# Mutating a Minibinder Against ClpS

Our target was the ATP-dependent Clp protease adapter protein ClpS, from Actinomycetes.

Target sequence: MTAAPQTVPVDKPDIDEASEFARPWVTIVHNDPVNLMSYVTWVFQQLFGYSRDKAELLMLDVHQKGRAVVSAGARERMEHDATRLHSYGLWATVDRQ

Starting binder sequence: MTKEEKLKRAEELLKKRDKEGMVELLRETAKEDKKFADELDFGFIDELSKMLPLEEFVEAMKEMFAKQ

The two are predicted to dock like this:
Amino acid sequence: MTAAPQTVPVDKPDIDEASEFARPWVTIVHNDPVNLMSYVTWVFQQLFGYSRDKAELLMLDVHQKGRAVVSAGARERMEHDATRLHSYGLWATVDRQ
Amino acid sequence: MTKEEKLKRAEELLKKRDKEGMVELLRETAKEDKKFADELDFGFIDELSKMLPLEEFVEAMKEMFAKQ
């Protein structure tokens, strides 16, 4: 039982674990047709520090495509981002890409 | 209207939660000067947010525009 001959170098950790980098958690903002587009843009800048241009592109995705990924990273951080978005009156969810 | 007059009017509209008045103010600005209205749309929101305590500004915007 203690004999664990796991010295096979081929079992390198992980090109397979690169899939963790390819599938981060995300925070998604969904369209709310009553919100002002400039307010949504402003919120993205306040919370995430994006340039106006980036915040506007994300806002347009929300308005035109129904949703946008506004942040990506560790699950706990994405849940915090969603909570902050909710406190500003935006509809947000957390999902795995 | 000057920029200062529009900001003061918007502050009053937020305090009253007057969505229709705010929409009208933005529409009137767009008729007068499209470039100024575009700058006022974002820069205006940013300056307006500084005329009130942050929590009060956010609550007013939520009550007037966010779906509950």
């Amino acid at each position: 039982m203690t004999a664990a001959p796991q010295t096979v170098p081929v079992d390198k950790p992980d090109i397979d674990e690169a899939s963790e980098f390819a599938r981060p958690w995300v925070t998604i903002v969904h369209n709310d047709p009553v919100n002002l587009m400039s307010y949504v843009t402003w919120v993205f800048q306040q919370l995430f520090g994006y340039s106006r241009d980036k915040a506007e592109l994300l806002m347009l995705d929300v308005h035109q495509k129904g949703r946008a990924v506004v942040s990506a990273g560790a699950r706990e951080r994405m849940e915090h981002d969603a909570t902050r978005l909710h406190s500003y009156g935006l509809w947000a969810t957390v999902d795995r890409q | 209207m000057t920029k200062e007059e529009k900001l003061k009017r918007a502050e009053e509209l937020l305090k009253k939660r007057d969505k229709e008045g705010m929409v009208e103010l933005l529409r009137e600005t767009a008729k007068e000067d499209k470039k100024f209205a575009d700058e006022l749309d974002f820069g205006f929101i940013d300056e307006l947010s500084k005329m009130l305590p942050l929590e009060e500004f956010v609550e007013a915007m939520k009550e007037m525009f966010a779906k509950q």

Every structure and binding effect that follows was predicted by computation, and none was measured.

## 1. K3->R

Let's begin in the binder's first helix with K3->R, at a lysine that had no steady contact with the target. The mutation was predicted to boost binding, so this variant became the baseline, the best design so far and the one on which the next mutations were made.

The arginine made no steady contact either. Elsewhere, binder F65 gained contact with target V34, and binder D46 lost its hydrogen bond to target W42. Those distant changes offered no clear explanation for the gain.

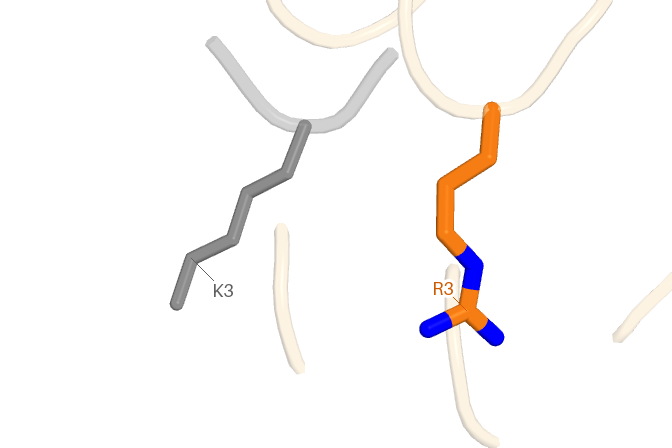
K3->R, with the old binder laid onto the new pose, the old side chain gray and the new one orange; target residues, blue in close-ups, were too distant to draw. Dashes in these pictures mark polar contacts in a single prediction; only those that persist from model to model count as bonds in the text.

## 2. F42->W and F65->L

Two binder phenylalanines changed together here. F42, in helix 3, rested against target T41, W42 and R52, while F65, in helix 4, lay against target V34, N35, L36 and Y39. Notice that both chains had a residue 42.

The result was a large predicted loss, and the baseline stayed. The variant could not be placed reliably on the target. Added bulk at binder position 42 or lost packing at 65 could have been responsible.

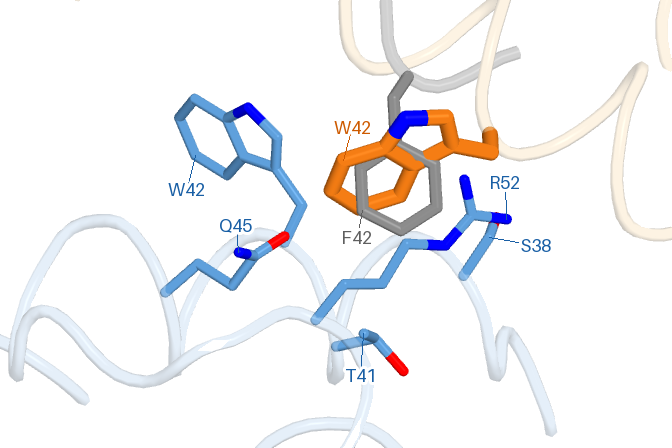
Binder F42->W beside target S38, T41, W42, Q45 and R52.

## 3. M61->F

Binder M61, in helix 4, leaned on target Y39. With M61->F, the modelled interface deteriorated sharply, and the methionine was kept.

The phenylalanine still reached Y39, but the binder shifted on the target. A methionine can bend to fit around an aromatic neighbour, whereas a rigid ring may have forced the whole helix to move.

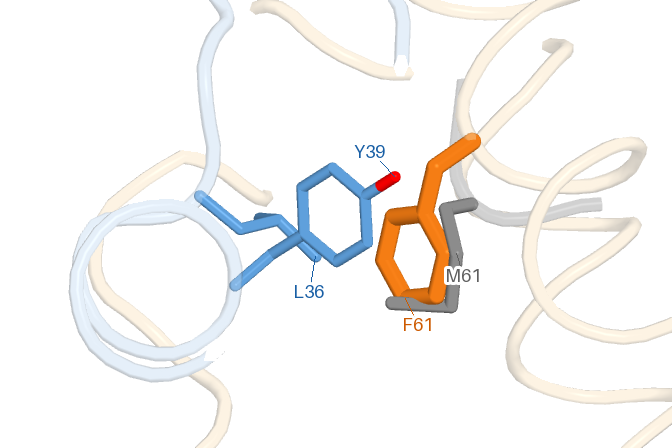
Binder M61->F with target L36 and Y39.

## 4. F42->W and V58->S

This variant paired F42->W with V58->S in helix 4. The binder's phenylalanine had touched target T41, W42 and R52, and its valine had touched target Y88.

It was predicted to bind far more weakly and was set aside. No dependable arrangement of the complex emerged. Tryptophan had now appeared in two losing variants, though never alone, and a small polar serine could also have given up useful packing against Y88.

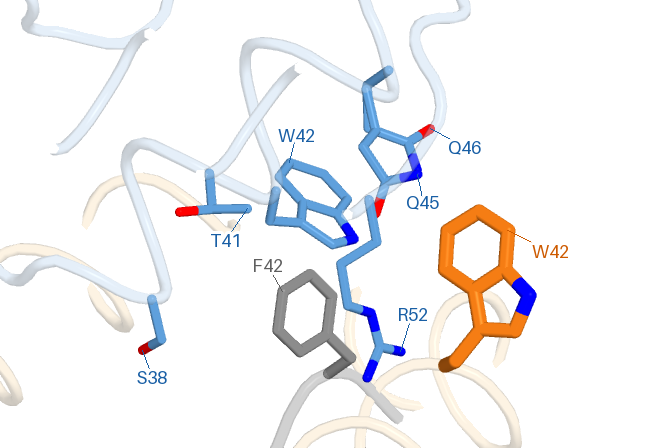
Binder F42->W, laid onto the earlier pose, with target S38, T41, W42, Q45, Q46 and R52.

## 5. F42->Y

What about binder position 42 by itself? F42->Y added just a hydroxyl to the ring that sat against target T41, W42 and R52.

That was predicted to diminish binding greatly, leaving the baseline unchanged. The binder's placement became uncertain, and this time we could attribute the loss to one mutation. The site probably had little room for a longer ring, or no good partner for its polar tip.

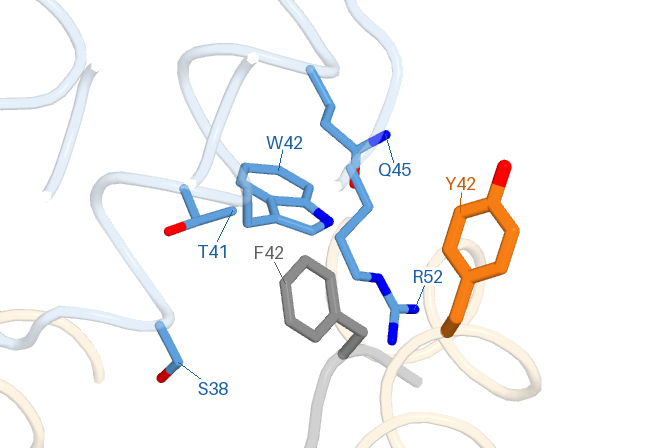
Binder F42->Y, laid onto the earlier pose, with target S38, T41, W42, Q45 and R52.

## 6. I45->F

One turn along helix 3, binder I45 nestled against target S38, Y39 and W42. The mutation I45->F brought a large predicted loss and was discarded.

There was no trustworthy pose from which to read new contacts. Both residues are hydrophobic, so shape was the likelier problem: a broad ring may not have fitted where isoleucine met the target's aromatic side chains.

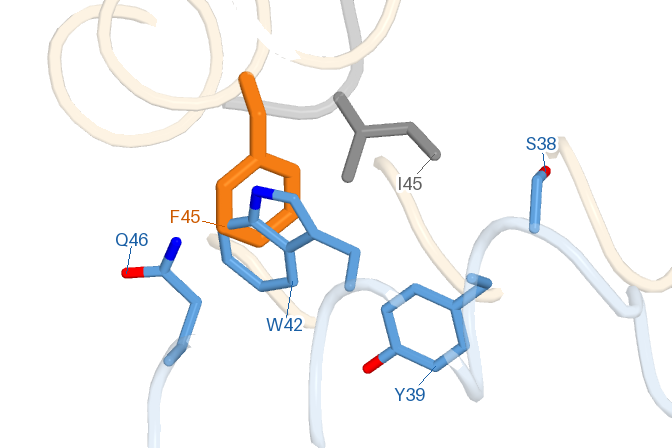
Binder I45->F, laid onto the earlier pose, with target S38, Y39, W42 and Q46.

## 7. F57->M and K62->I

Back in helix 4, F57->M replaced a ring that contacted target Y39 and W42, and K62->I replaced a lysine that only grazed target G89.

The modelled interface deteriorated severely, and neither mutation was kept. The binder had no convincing position on the target. Lost aromatic packing was a plausible cause, although removing the lysine's charge could have mattered too.

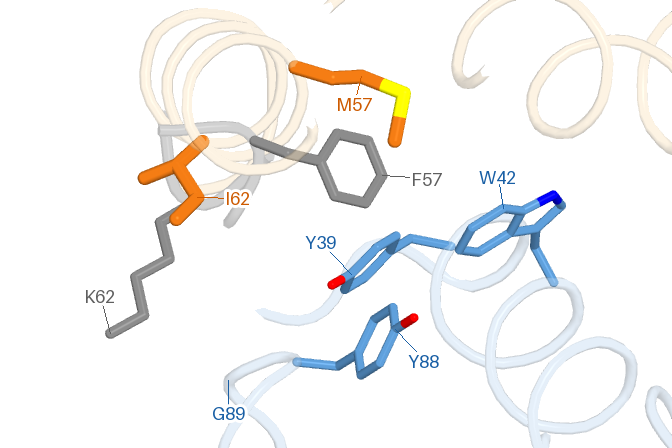
Binder K62->I and F57->M, laid onto the earlier pose, with target Y39, W42, Y88 and G89.

## 8. F65->V

Recall that binder F65 lay along the target loop of V34, N35 and L36 and also reached Y39. With F65->V, the design was predicted to bind much more weakly, so the baseline held.

No reliable complex was found. Valine may have been too short to reach the loop, and its branching close to the backbone also tends to suit helices poorly.

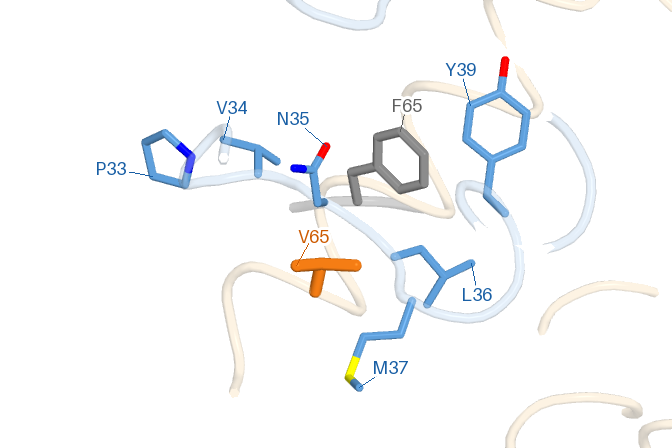
Binder F65->V, laid onto the earlier pose, with target P33, V34, N35, L36, M37 and Y39.

## 9. D46->G and F57->L

Here D46->G removed a helix 3 side chain that brushed target W42 and Q46, while F57->L replaced the helix 4 ring lying against target Y39 and W42.

Together they were predicted to diminish binding steeply, and both were dropped. The pose was unresolved. Glycine could have loosened the helix, and the ring at 57 had again gone missing in a losing variant, but the two effects could not be separated.

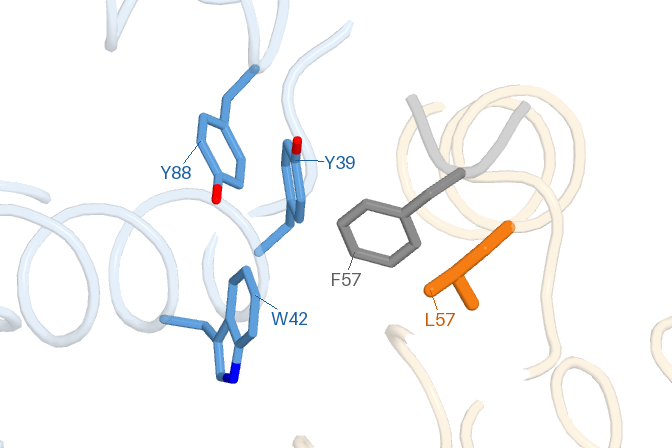
Binder F57->L, laid onto the earlier pose, with target Y39, W42 and Y88.

## 10. V58->K

Binder V58 sat against target Y88, and V58->K put a long, charged side chain in its place. The outcome was a predicted loss, milder than the earlier ones, and valine stayed.

The lysine contacted target S87 and Y88 and formed a hydrogen bond to S87, while binder D46 regained its hydrogen bond to target W42. So extra hydrogen bonds did not guarantee a better design. Perhaps they failed to repay the cost of partly burying a charge.

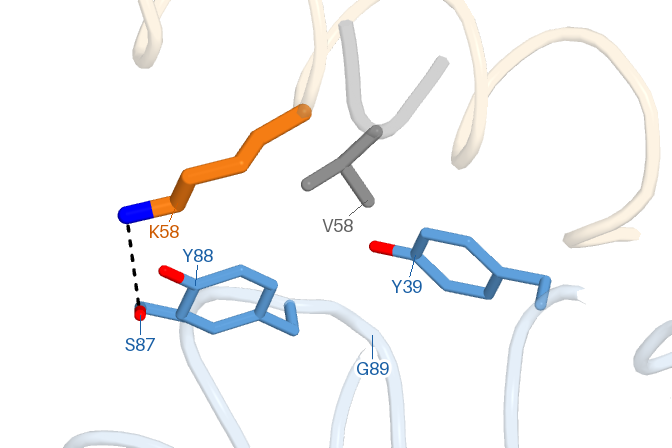
Binder V58->K with target Y39, S87, Y88 and G89.

## 11. F65->W

With F65->W, a larger ring replaced the binder phenylalanine that touched target V34, N35, L36 and Y39. The modelled interface deteriorated drastically, and the baseline stood.

This variant could not be positioned with any confidence. Tryptophan may have been too wide to lie along the loop. Taken with the valine result, it suggested that hydrophobicity alone was not enough here.

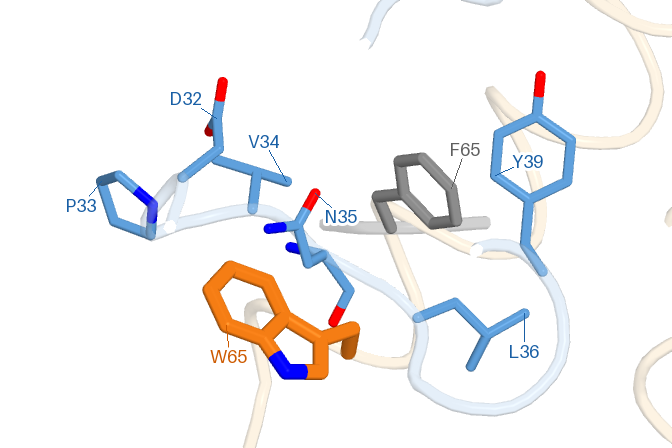
Binder F65->W, laid onto the earlier pose, with target D32, P33, V34, N35, L36 and Y39.

## 12. F42->L and F65->K

Now F42->L replaced the binder ring against target T41, W42 and R52, and F65->K replaced the one against target V34, N35, L36 and Y39. This variant was predicted to bind more tightly and became the baseline.

Leucine kept target W42 and R52 and exchanged T41 for S38. Lysine retained the loop contacts but gave up Y39. Plausibly, leucine supplied a nonpolar surface without extra bulk, while lysine's slender chain followed the loop and left its charge in water. Neither mutation was tested alone, so the gain belonged to the pair.

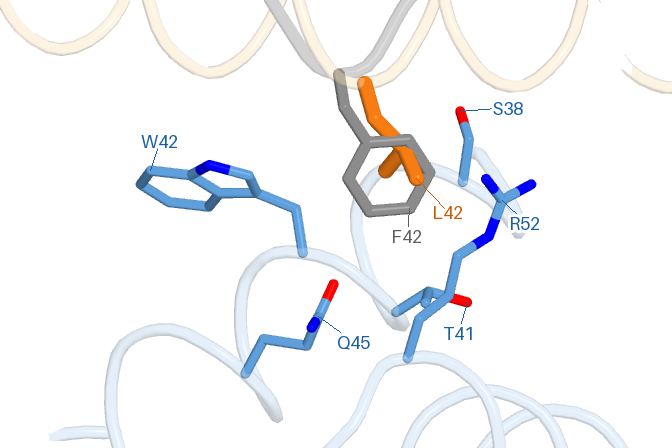
Binder F42->L with target S38, T41, W42, Q45 and R52.

## 13. S49->T and K62->I

In this baseline, binder S49 in helix 3 touched target W42, and binder K62 skimmed target V34, N35 and G89. Combining S49->T with K62->I produced a large predicted loss, and neither was carried forward.

The binder adopted a different pose, with T49 against target S38 and T41, and I62 in faint contact with target S87 and G89. Threonine's extra methyl may have disturbed the fit at W42, though K62->I had also been part of an earlier losing pair.

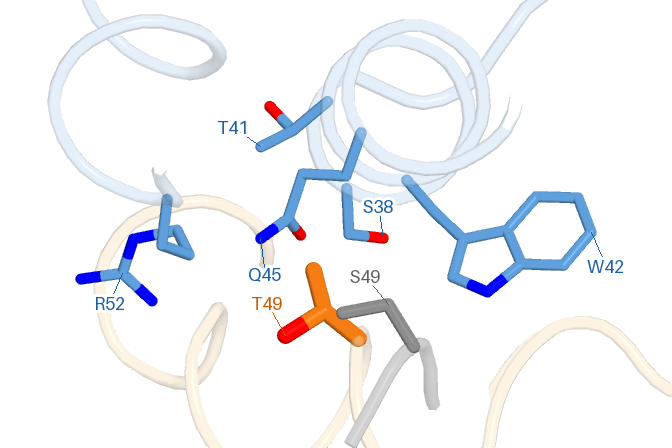
Binder S49->T, with the old binder laid onto the new pose, beside target S38, T41, W42, Q45 and R52.

## 14. M61->Y

The mutation M61->Y placed a tyrosine where the binder's methionine met target Y39. It was predicted to diminish binding heavily, and the baseline was retained.

No credible pose remained. Both aromatic replacements had now fared badly on their own, which suggested that the space beside Y39 suited a slimmer, more flexible chain.

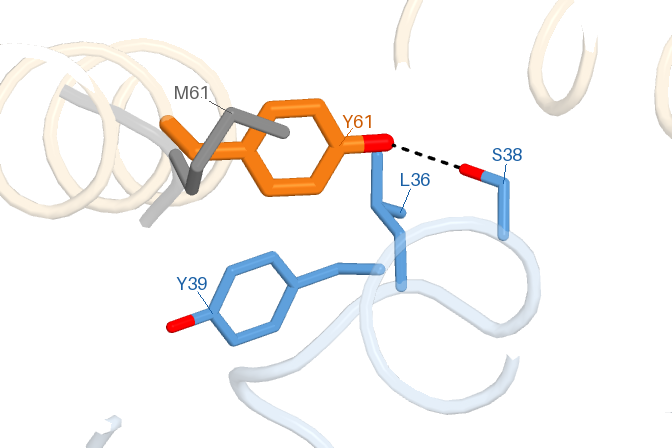
Binder M61->Y with target L36, S38 and Y39.

## 15. M22->R and L42->F

Binder M22, in helix 2, had no steady target contact, while binder L42 touched target S38, W42 and R52. This variant introduced M22->R and restored the original ring through L42->F. The modelled interface improved, giving us a new baseline.

R22 made only glancing contact with target L36. F42 covered target S38, T41, W42 and R52, and binder F57 gained contact with target Y88. Fuller packing by the ring may have helped, as may the arginine, but their shares were unknown. The result did show that leucine was not required for a good prediction alongside K65.

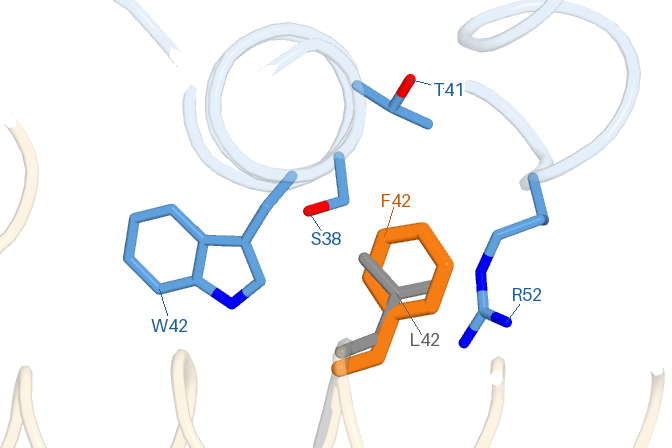
Binder L42->F with target S38, T41, W42 and R52.

## 16. S49->W

Binder S49 lay against target W42, and S49->W swapped that small side chain for the largest one. The variant was predicted to bind far more weakly, so serine remained.

Its position on the target could not be established. Crowding against W42 was the likely reason, consistent with the earlier threonine variant, although that one had carried a second mutation.

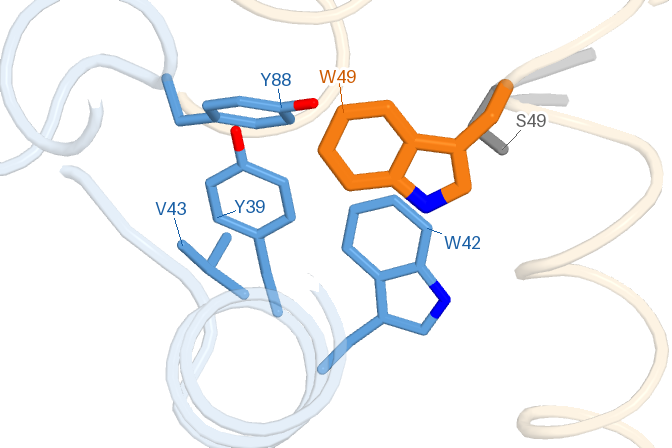
Binder S49->W, laid onto the earlier pose, with target Y39, W42, V43 and Y88.

## 17. D41->Q and K65->Y

Binder D41, in helix 3, formed a hydrogen bond to target S38, and binder K65 ran along target V34, N35 and L36. Making D41->Q and K65->Y together gave a predicted loss, and the baseline stayed.

Glutamine preserved the hydrogen bond and added packing against S38, whereas tyrosine touched only L36. Reduced contact with the loop was the more visible explanation, but losing the charge at 41 could have contributed.

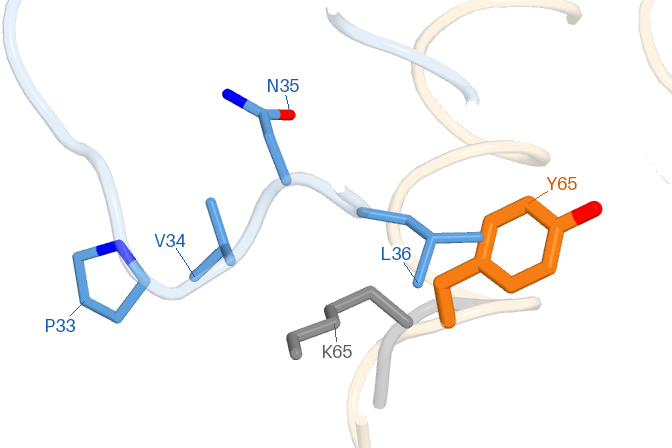
Binder K65->Y with target P33, V34, N35 and L36.

## What the predictions favored

The best design overall was variant 15, which differed from the start by K3->R, M22->R and F65->K. It was predicted to bind much more tightly than the starting binder, and its interface was modelled with confidence.

Final binder sequence: MTREEKLKRAEELLKKRDKEGRVELLRETAKEDKKFADELDFGFIDELSKMLPLEEFVEAMKEMKAKQ

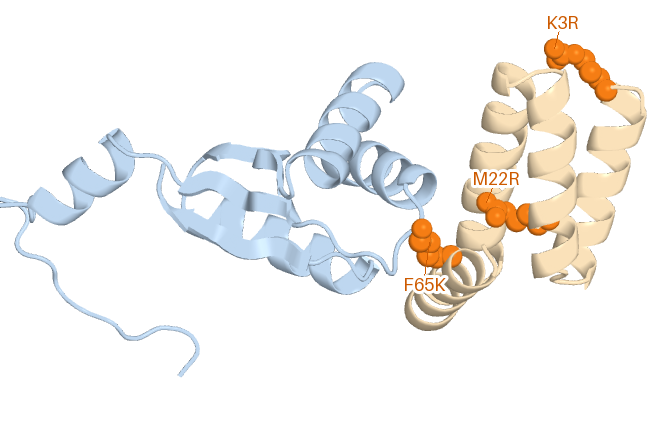
The whole final complex, with the target pale blue, the binder pale orange and the side chains that differ from the start as orange spheres.

So what did ClpS want from a binder? The predictions favored helices 3 and 4 fitting closely around target Y39, W42 and Y88. On binder helix 3, that meant phenylalanine or leucine at 42, isoleucine at 45 and a small serine at 49, all against target W42, with D41 hydrogen bonding to target S38.

On binder helix 4, they favored keeping the ring of F57 among the target's aromatics, nonpolar L54 and V58 against target Y88, and flexible M61 against target Y39. Bear in mind that 54 was never varied, and 41 and 57 changed only in pairs. At binder position 65, the best designs laid a long, slender lysine along target V34, N35 and L36, where phenylalanine had also served.

As for what to avoid, the predictions argued most directly against tyrosine at binder position 42, aromatic rings at 45, 49 and 61, lysine at 58, and valine or tryptophan at 65. Tryptophan at 42 and isoleucine at 62 were suspect too, though only from paired mutations. Across this surface, the predictions favored a close match of shape over added bulk or extra hydrogen bonds.